# Nanobody side chains at the surface of an SCP2 domain

The surface covered by the binder is a patch of beta strands bordered by loops, on an SCP2 domain-containing protein from Bacillaceae. The binder is a nanobody (VHH) of 112 residues. All structures and binding effects described here are computed, and none is measured.

Target sequence: MHKQLSMIQEACQERTHLHSILPADPVGVLLEDEHEHWLLTISKEGVVFSNEDFQPWQLKVSAKEGNMAQCLAGEQRLFLYNRMGKLDISGLYRLQLWFESLLWLCREYD

Starting nanobody: EVQLVESGGGLVQAGGSLRLSCVASGIGASLKFMAWYRQPPGNERDWVATIFGSTTQYADSVKGRFTVSRDNAKNTLYLQMNSLEPEDTATYYCWDQIKKIWGQGTLVTVSS

Computed backbone of the complex, before any changes:
């Protein structure tokens, strides 16, 4: 999971067109697979992630490692994986749509 | 390397106030993304407050009583604690979210 989170962090720092969708108030996304838990915190002031944070989150995504890796890479839509039962997501619907858009915009092109 | 040192803890009566300090030192020290946690005796560490750039957030149990602030000139993070209650008794830690380091802690005891 660390690799995918690093790619998201770098994309948010480097891709200026993402800045318009980064929130002013931080959004915490809790990410769980069968091995680990990570908190990803995203705002226009920065993006950090840690497996030692116990802060509240606004969005939670749970999936098996393979499904999680594809979702975090922006290769698959969260909504589709949730409908297929490959991913659990909880939080405000507008945050779910926002996070799906963010992951798509952070995707790697080679 | 960065070090965090908390201070300002002590014994205080219920209803009283304390201000905790967390001094960051070392090459690359920064206070941009910081948090306060507390560990009550015999319990796990609980989140208290976060400063994330220009934004602050608080646990419901301390909202309105505690204020986190930062003085970049002194490399110091503060936690102003007002209207203290016995359940606020804990060891208080600062946490650097970037460097992923904890301070050593400072003990706060609130007597009834």
């Amino acid at each position: 999971m660390h690799k995918q989170l690093s790619m998201i962090q770098e994309a948010c720092q480097e891709r200026t067109h993402l800045h318009s969708i980064l929130p002013a108030d931080p959004v915490g996304v809790l990410l769980e697979d069968e091995h680990e838990h990570w908190l990803l915190t995203i705002s226009k002031e920065g993006v950090v992630f840690s497996n030692e944070d116990f802060q509240p989150w606004q969005l939670k995504v749970s999936a098996k490692e393979g499904n999680m890796a594809q979702c975090l890479a922006g290769e698959q839509r969260l909504f589709l994986y949730n409908r297929m039962g490959k991913l659990d997501i909880s939080g405000l619907y507008r945050l779910q749509l926002w996070f799906e858009s963010l992951l798509w915009l952070c995707r790697e092109y080679d | 390397e960065v070090q965090l040192v908390e201070s300002g803890g002590g014994l205080v009566q219920a209803g009283g106030s304390l201000r905790l300090s967390c001094v960051a030192s070392g090459i690359g020290a920064s206070l941009k993304f910081m948090a306060w946690y507390r560990q009550p005796p015999g319990n796990e560490r609980d989140w208290v407050a976060t400063i994330f750039g220009s934004t602050t957030q608080y646990a419901d149990s301390v909202k309105g009583r505690f204020t986190v602030s930062r003085d970049n000139a002194k490399n110091t993070l503060y936690l102003q604690m007002n209207s203290l209650e016995p359940e606020d008794t804990a060891t208080y830690y600062c946490w650097d979210q970037i460097k992923k380091i904890w301070g050593q802690g400072t003990l706060v005891t609130v007597s009834s």

Numbering runs sequentially along each chain and follows no antibody scheme. The target's strands present T41, S43, G46, V48 and S50, while its loops supply D25, P26, E45 and the stretch from E52 to P56.

At the start, binder F33 in CDR1 and F52 in CDR2 lie against the strands, and binder K32 and S54 hydrogen-bond to target E45. Binder Y37, W47, T50 and W95 meet the stretch from E52 to P56. Each candidate carries one or more swaps and is compared with the reference, the best design so far.

## Q97L

With Q97L in CDR3, the candidate is about as likely to bind as the starting design, by the model. Glutamine only grazes target V48, D53 and Q55, whereas leucine packs against V48. Binder K100 also gains a hydrogen bond to the backbone of target F49. Leucine against valine is a sensible nonpolar pairing, but it brings no clear benefit here, and the reference stands.

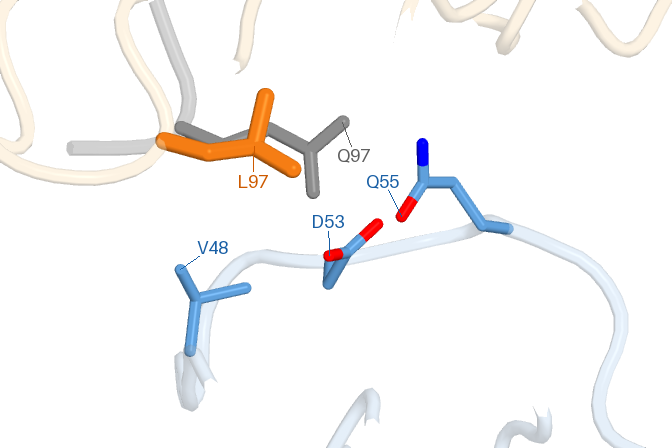
Q97L near target V48, D53 and Q55, with the old side chain in gray, the new one in orange and target residues in blue. Each close-up shows one of several predicted models, with close polar atoms joined by dashes; a bond that most other predictions lack is treated as absent in the text.

## F33L+T55S

The pair F33L+T55S makes predicted binding far less likely. In the reference, binder F33 rests on target E45, G46 and V48, and binder T55 in CDR2 rests on target P26. With both side chains made smaller, the model finds no reliable placement for the nanobody. Lost packing is a plausible cause, though neither swap can be blamed individually. Both are dropped.

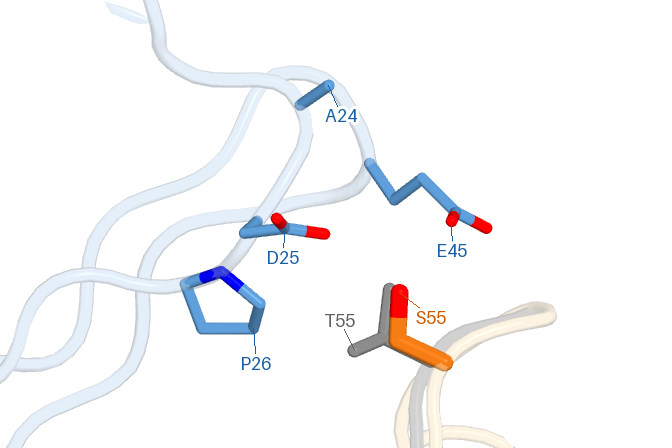
T55S overlaid on the reference pose, with target A24, D25, P26 and E45.

## I98T

After I98T in CDR3, the candidate is more likely to bind, by the model. Isoleucine has no consistent contact with the target, and threonine only brushes target V48, which hardly explains the gain. A smaller, more polar residue may suit the loop itself. This candidate becomes the reference.

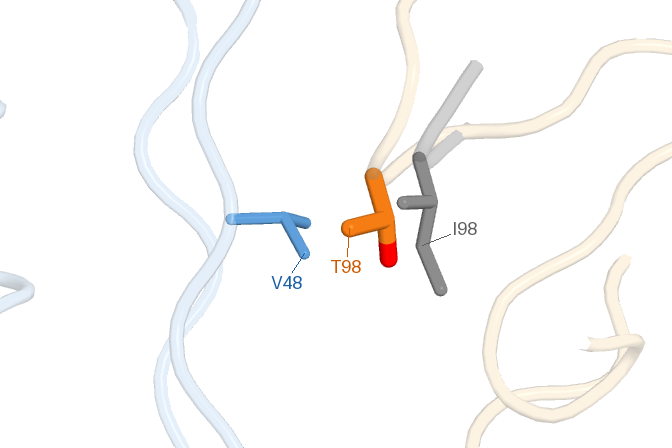
I98T beside target V48.

## F52L

F52L leaves the candidate much less likely to bind in the prediction. The binder's phenylalanine spans target P26, T41, S43, G46 and V48, linking a loop to the strands. Leucine keeps the hydrophobic character, yet the complex has no dependable pose. This suggests that the breadth and flatness of the ring matter, and F52 stays.

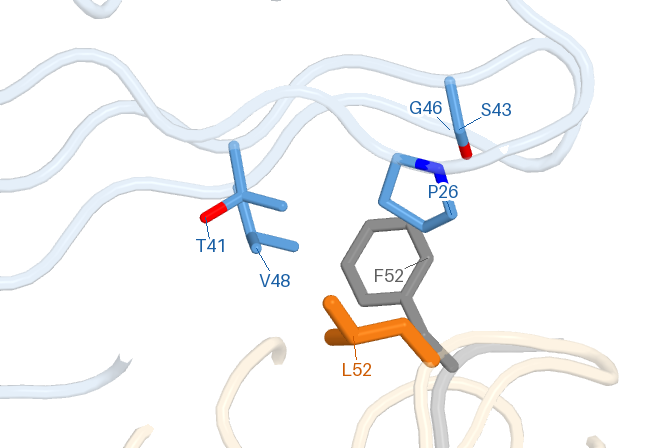
F52L with target P26, T41, S43, G46 and V48.

## F33M

The model rates F33M as far less likely to bind. The packing on target E45, G46 and V48 gives way to an uncertain placement of the whole binder. Glycine has no side chain, so target G46 offers a spot where a ring can lie close to the backbone. Flexible methionine probably covers it poorly, and the swap is discarded.

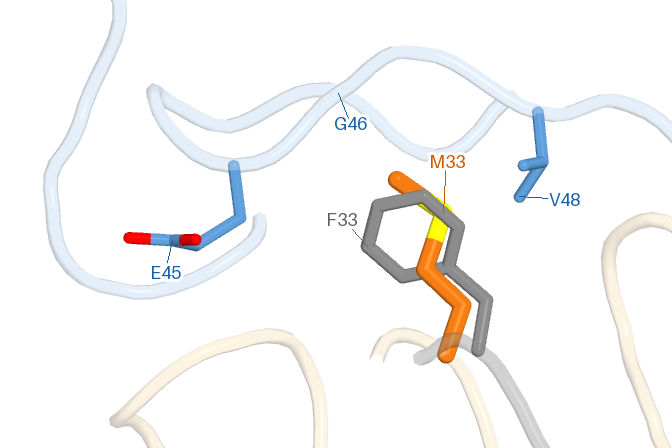
F33M with target E45, G46 and V48.

## Q97I

Binding becomes less likely with Q97I, by the model. In the present reference, binder Q97 already packs on target V48, and isoleucine does the same. Elsewhere, framework W102 loses its hydrogen bond to target E52. Isoleucine branches close to the backbone, unlike glutamine or leucine, and may disturb the shape of CDR3. The reference keeps Q97.

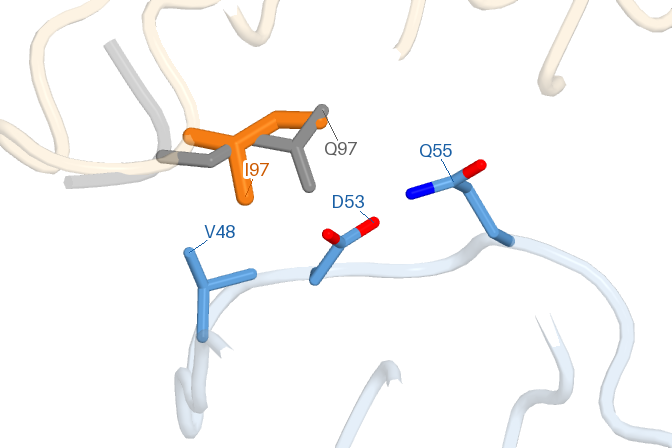
Q97I near target V48, D53 and Q55.

## F33M+G53R

Together, F33M+G53R give a candidate that is far less likely to bind, as modelled. The swaps remove the binder's ring from target E45, G46 and V48 and put arginine at a CDR2 glycine that lightly touches E45. Arginine could in principle pair with that glutamate, but no trustworthy pose emerges. F33M alone is already very damaging, so this says little about arginine. Neither swap is kept.

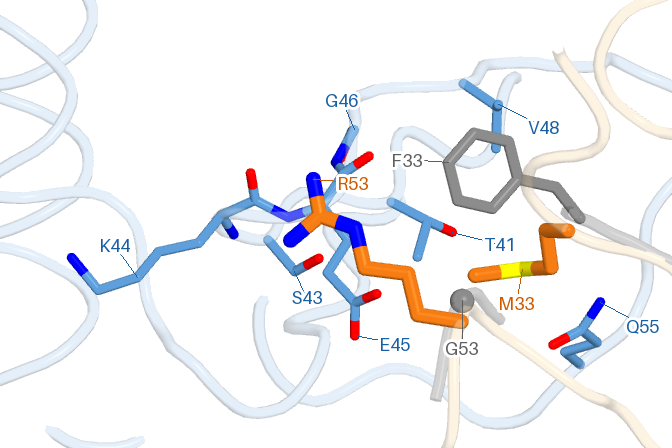
F33M+G53R overlaid on the reference pose, with target T41, S43, E45, G46, V48 and Q55 among the residues drawn.

## T50L

T50L in CDR2 yields a candidate that is more likely to bind, by the model. Threonine packs on target Q55 and hydrogen-bonds to it; leucine instead packs on target P56, whose nonpolar ring suits it.

The surrounding contacts shift too. Binder Y37 moves its hydrogen bond from the backbone of target F54 to that of Q55. Binder Q57 gains a hydrogen bond to the backbone of target P26, and binder W95 gains one to target D53, while binder K32 stops packing on target E45. The benefit may come from this wider adjustment as much as from leucine's own contact. The reference now carries I98T+T50L.

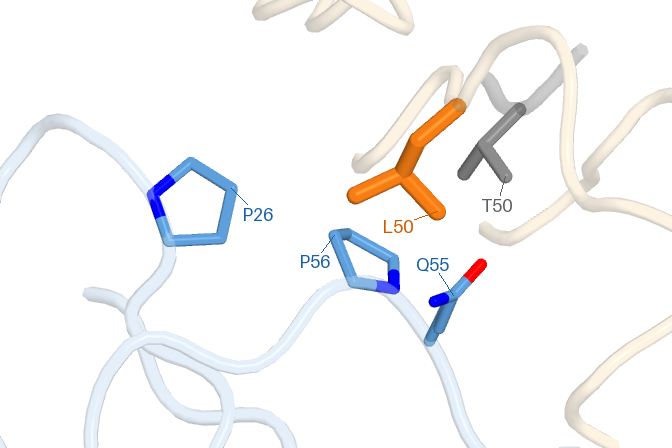
T50L with target P26, Q55 and P56.

## F33Y

With F33Y, the predicted likelihood of binding falls sharply. Tyrosine retains the ring that covers target E45, G46 and V48, yet the model cannot place the binder with confidence. The added hydroxyl may lack room or a hydrogen-bonding partner. Being aromatic is apparently not enough here, and F33 remains.

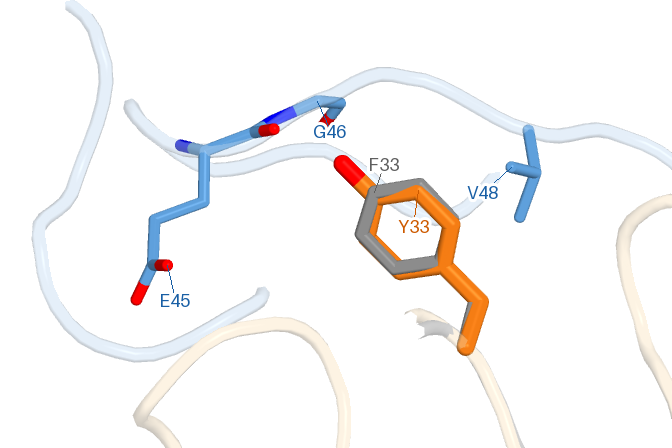
F33Y overlaid on the reference pose, with target E45, G46 and V48.

## F33L+G53E

The candidate bearing F33L+G53E is much less likely to bind, by the model. Its pose is unresolved, so no new contacts can be read. Leucine takes away the ring over target E45, G46 and V48, and glutamate brings a negative charge to a binder position next to the acidic E45. Either could hurt, and both are set aside.

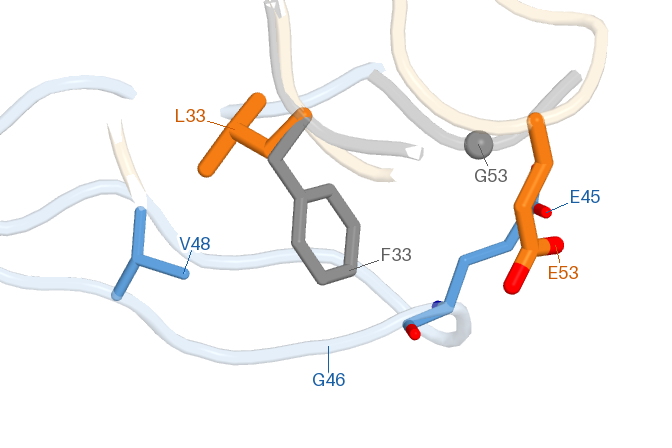
F33L+G53E overlaid on the reference pose, with target E45, G46 and V48.

## F52G+Q57N

Predicted binding is far less likely after F52G+Q57N, both in CDR2. Glycine removes the side chain spanning target P26, T41, S43, G46 and V48, while asparagine shortens the one that reaches the backbone of P26. No convincing pose remains. Given F52L, the missing ring could be sufficient cause, but the effect of Q57N is unknown. The reference is unchanged.

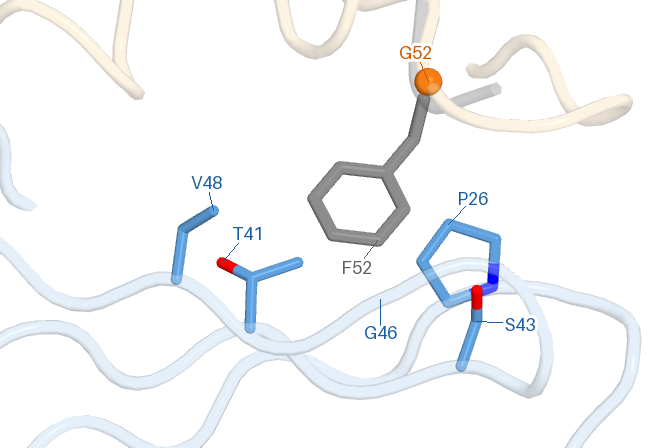
F52G overlaid on the reference pose, with target P26, T41, S43, G46 and V48.

## G53S

G53S makes the candidate far less likely to bind, by the model. Serine packs on target E45, which glycine only skims, so the contacts do not explain the loss. Glycine can adopt backbone angles that other residues resist, and the CDR2 turn may need that freedom. The arginine and glutamate candidates fit this reading, although both also alter F33. The binder keeps G53.

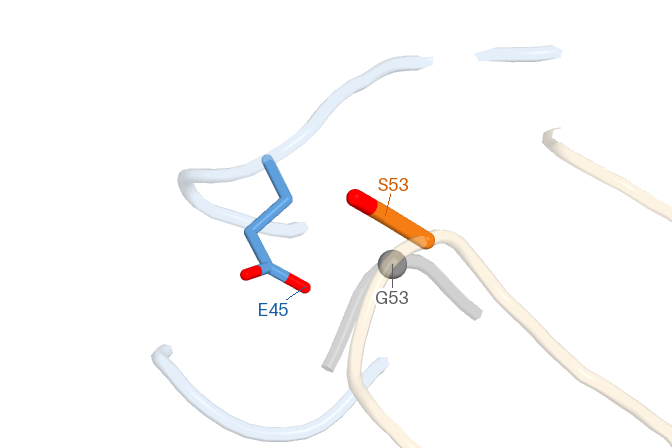
G53S beside target E45.

## T55K

With T55K, the model finds binding more likely. Lysine preserves threonine's packing on target P26 and adds a salt bridge to target D25. Its hydrocarbon stem can lie along the proline while its charged tip reaches the aspartate, which probably accounts for the gain. T55K joins I98T+T50L in the reference.

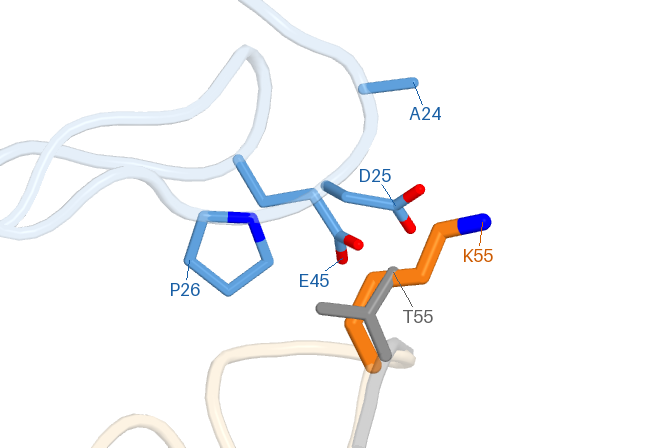
T55K with target A24, D25, P26 and E45.

## F33E

The F33E candidate is far less likely to bind, according to the model. The nanobody adopts a different pose, in which the glutamate packs on target W57 and forms a salt bridge with target K60. The original site, beside acidic E45 and nonpolar V48, is presumably a poor home for a negative charge. A new salt bridge need not mean a better complex, and the swap is rejected.

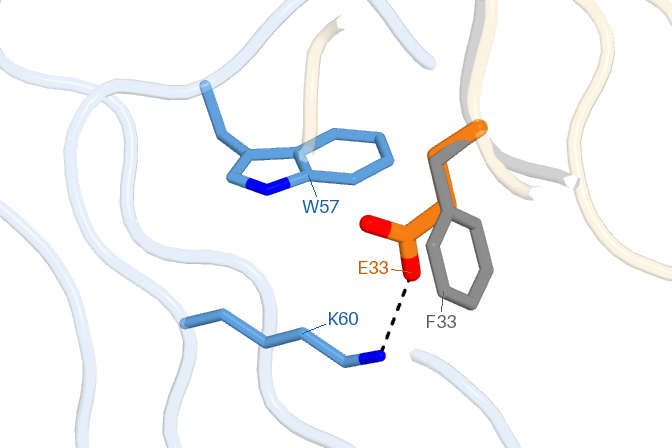
F33E with target W57 and K60, showing the earlier binder overlaid on the candidate's pose.

## K100Q

K100Q in CDR3 leaves the candidate about as likely to bind as the reference, by the model. Lysine and glutamine both pack on target S50, so this contact seems not to need a positive charge. The reference retains K100.

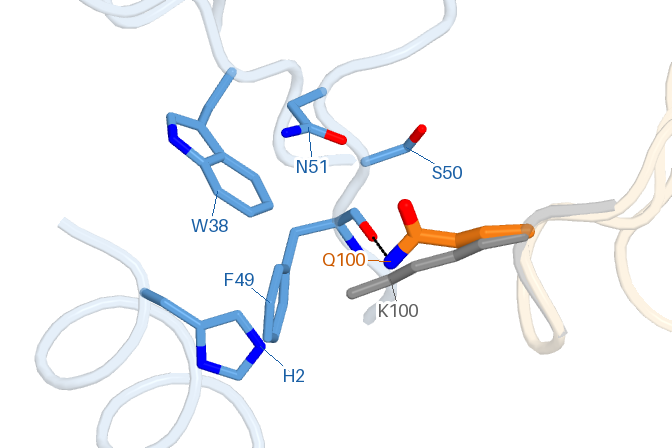
K100Q with target H2, W38, F49, S50 and N51.

## Q97L+T98S

Combining Q97L+T98S makes the candidate more likely to bind in the model. At binder position 97, leucine keeps the packing on target V48 but gives up the hydrogen bond that glutamine now makes to target D53. At position 98, serine brushes V48 just as threonine does. These contacts offer no clear reason for the gain. Q97L makes little difference in the starting design, but the background has changed and T98S is not tested alone, so the credit belongs to the pair. Both enter the reference.

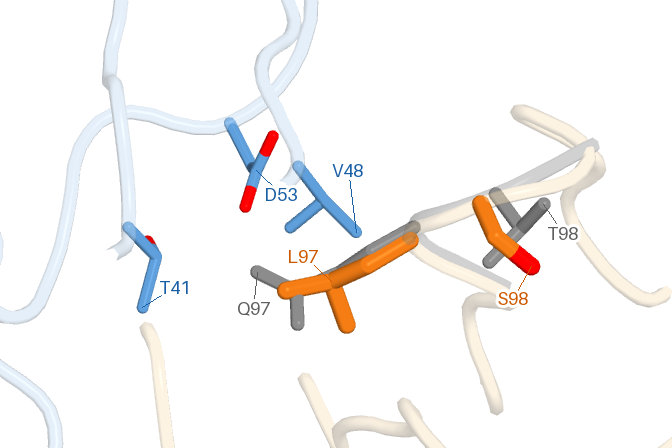
Q97L+T98S with target T41, V48 and D53.

## S54Y

By the model, S54Y in CDR2 is less likely to bind. Serine hydrogen-bonds to target E45 through both its backbone and its side chain. Tyrosine merely packs against E45, although binder L50 picks up a contact with target P26. A carboxylate is probably better served by nearby hydrogen-bond donors than by a bulky ring, and S54 stays.

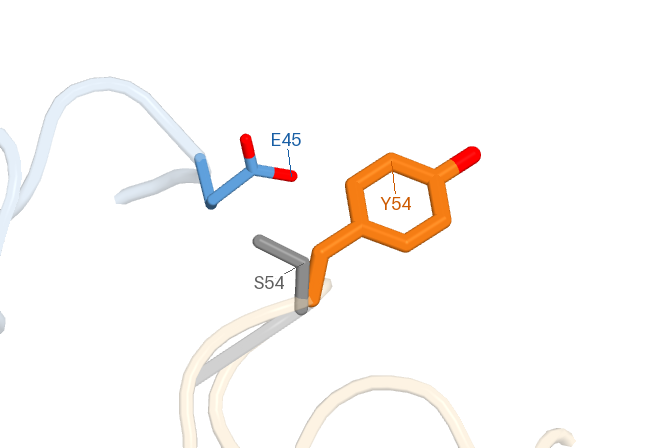
S54Y beside target E45.

## L50R

L50R lowers the predicted likelihood of binding. Arginine leaves target P56 to pack on and hydrogen-bond with target Q55, much as the original threonine does. Hydrogen bonds disappear between binder Y37 and the target's Q55 backbone, binder Q57 and the target's P26 backbone, and binder W102 and target E52. Leucine on P56 seems to support the surrounding interface better than either polar residue on Q55, and it is retained.

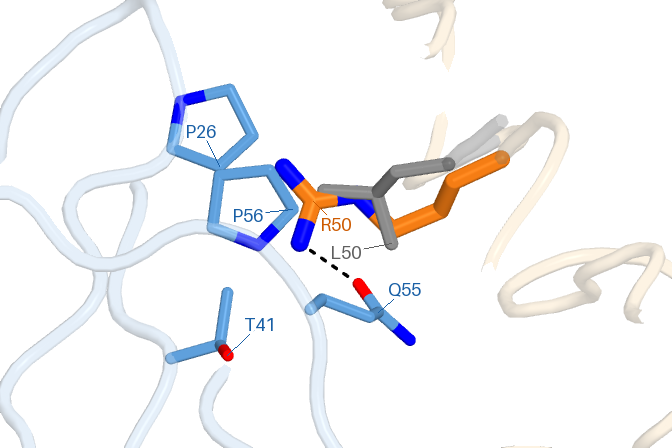
L50R with target P26, T41, Q55 and P56.

## The final design

The best design is the reference reached with Q97L+T98S. Relative to the start it carries T50L+T55K+Q97L+I98S, with position 98 passing through threonine on the way. It is far more likely to bind than the starting nanobody, by the model, and its interface is predicted with confidence.

Final nanobody: EVQLVESGGGLVQAGGSLRLSCVASGIGASLKFMAWYRQPPGNERDWVALIFGSKTQYADSVKGRFTVSRDNAKNTLYLQMNSLEPEDTATYYCWDLSKKIWGQGTLVTVSS

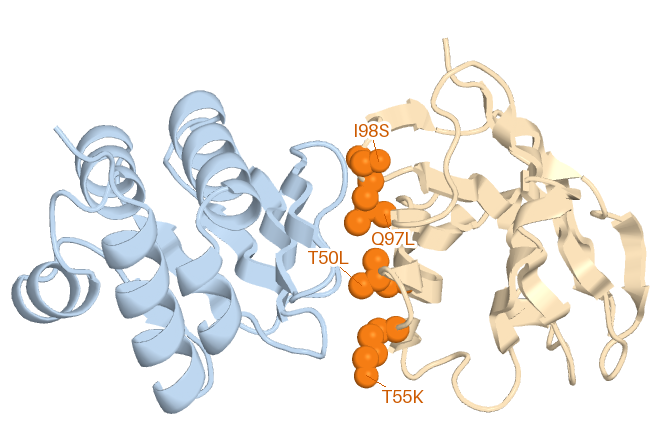
The whole final complex, with the target in pale blue, the binder in pale orange and side chains that differ from the start as orange spheres.

## What this target wants from a binder

The predictions favor phenylalanines at binder positions 33 and 52, covering the strand surface around target G46 and V48. Every candidate that replaces either fares far worse, even with a swap as conservative as F33Y or F52L. Beside target E45, they favor glycine at binder position 53 and a small hydrogen-bonding serine at 54.

Around this center, the model prefers leucine at binder position 50 against target P56, and lysine at 55 to lie on target P26 and pair with D25. In CDR3 it favors L97 on target V48 together with a small polar residue at 98, while position 100 accepts lysine or glutamine. Binder K32, Y37, W47, Q57, W95 and W102 complete the modelled interface with the target's loops, though none is tested alone.

The predictions argue against replacing either phenylalanine, adding a side chain at binder position 53, or placing tyrosine at 54, arginine at 50 or isoleucine at 97. They favor an added contact only when it fits with the rest of the interface.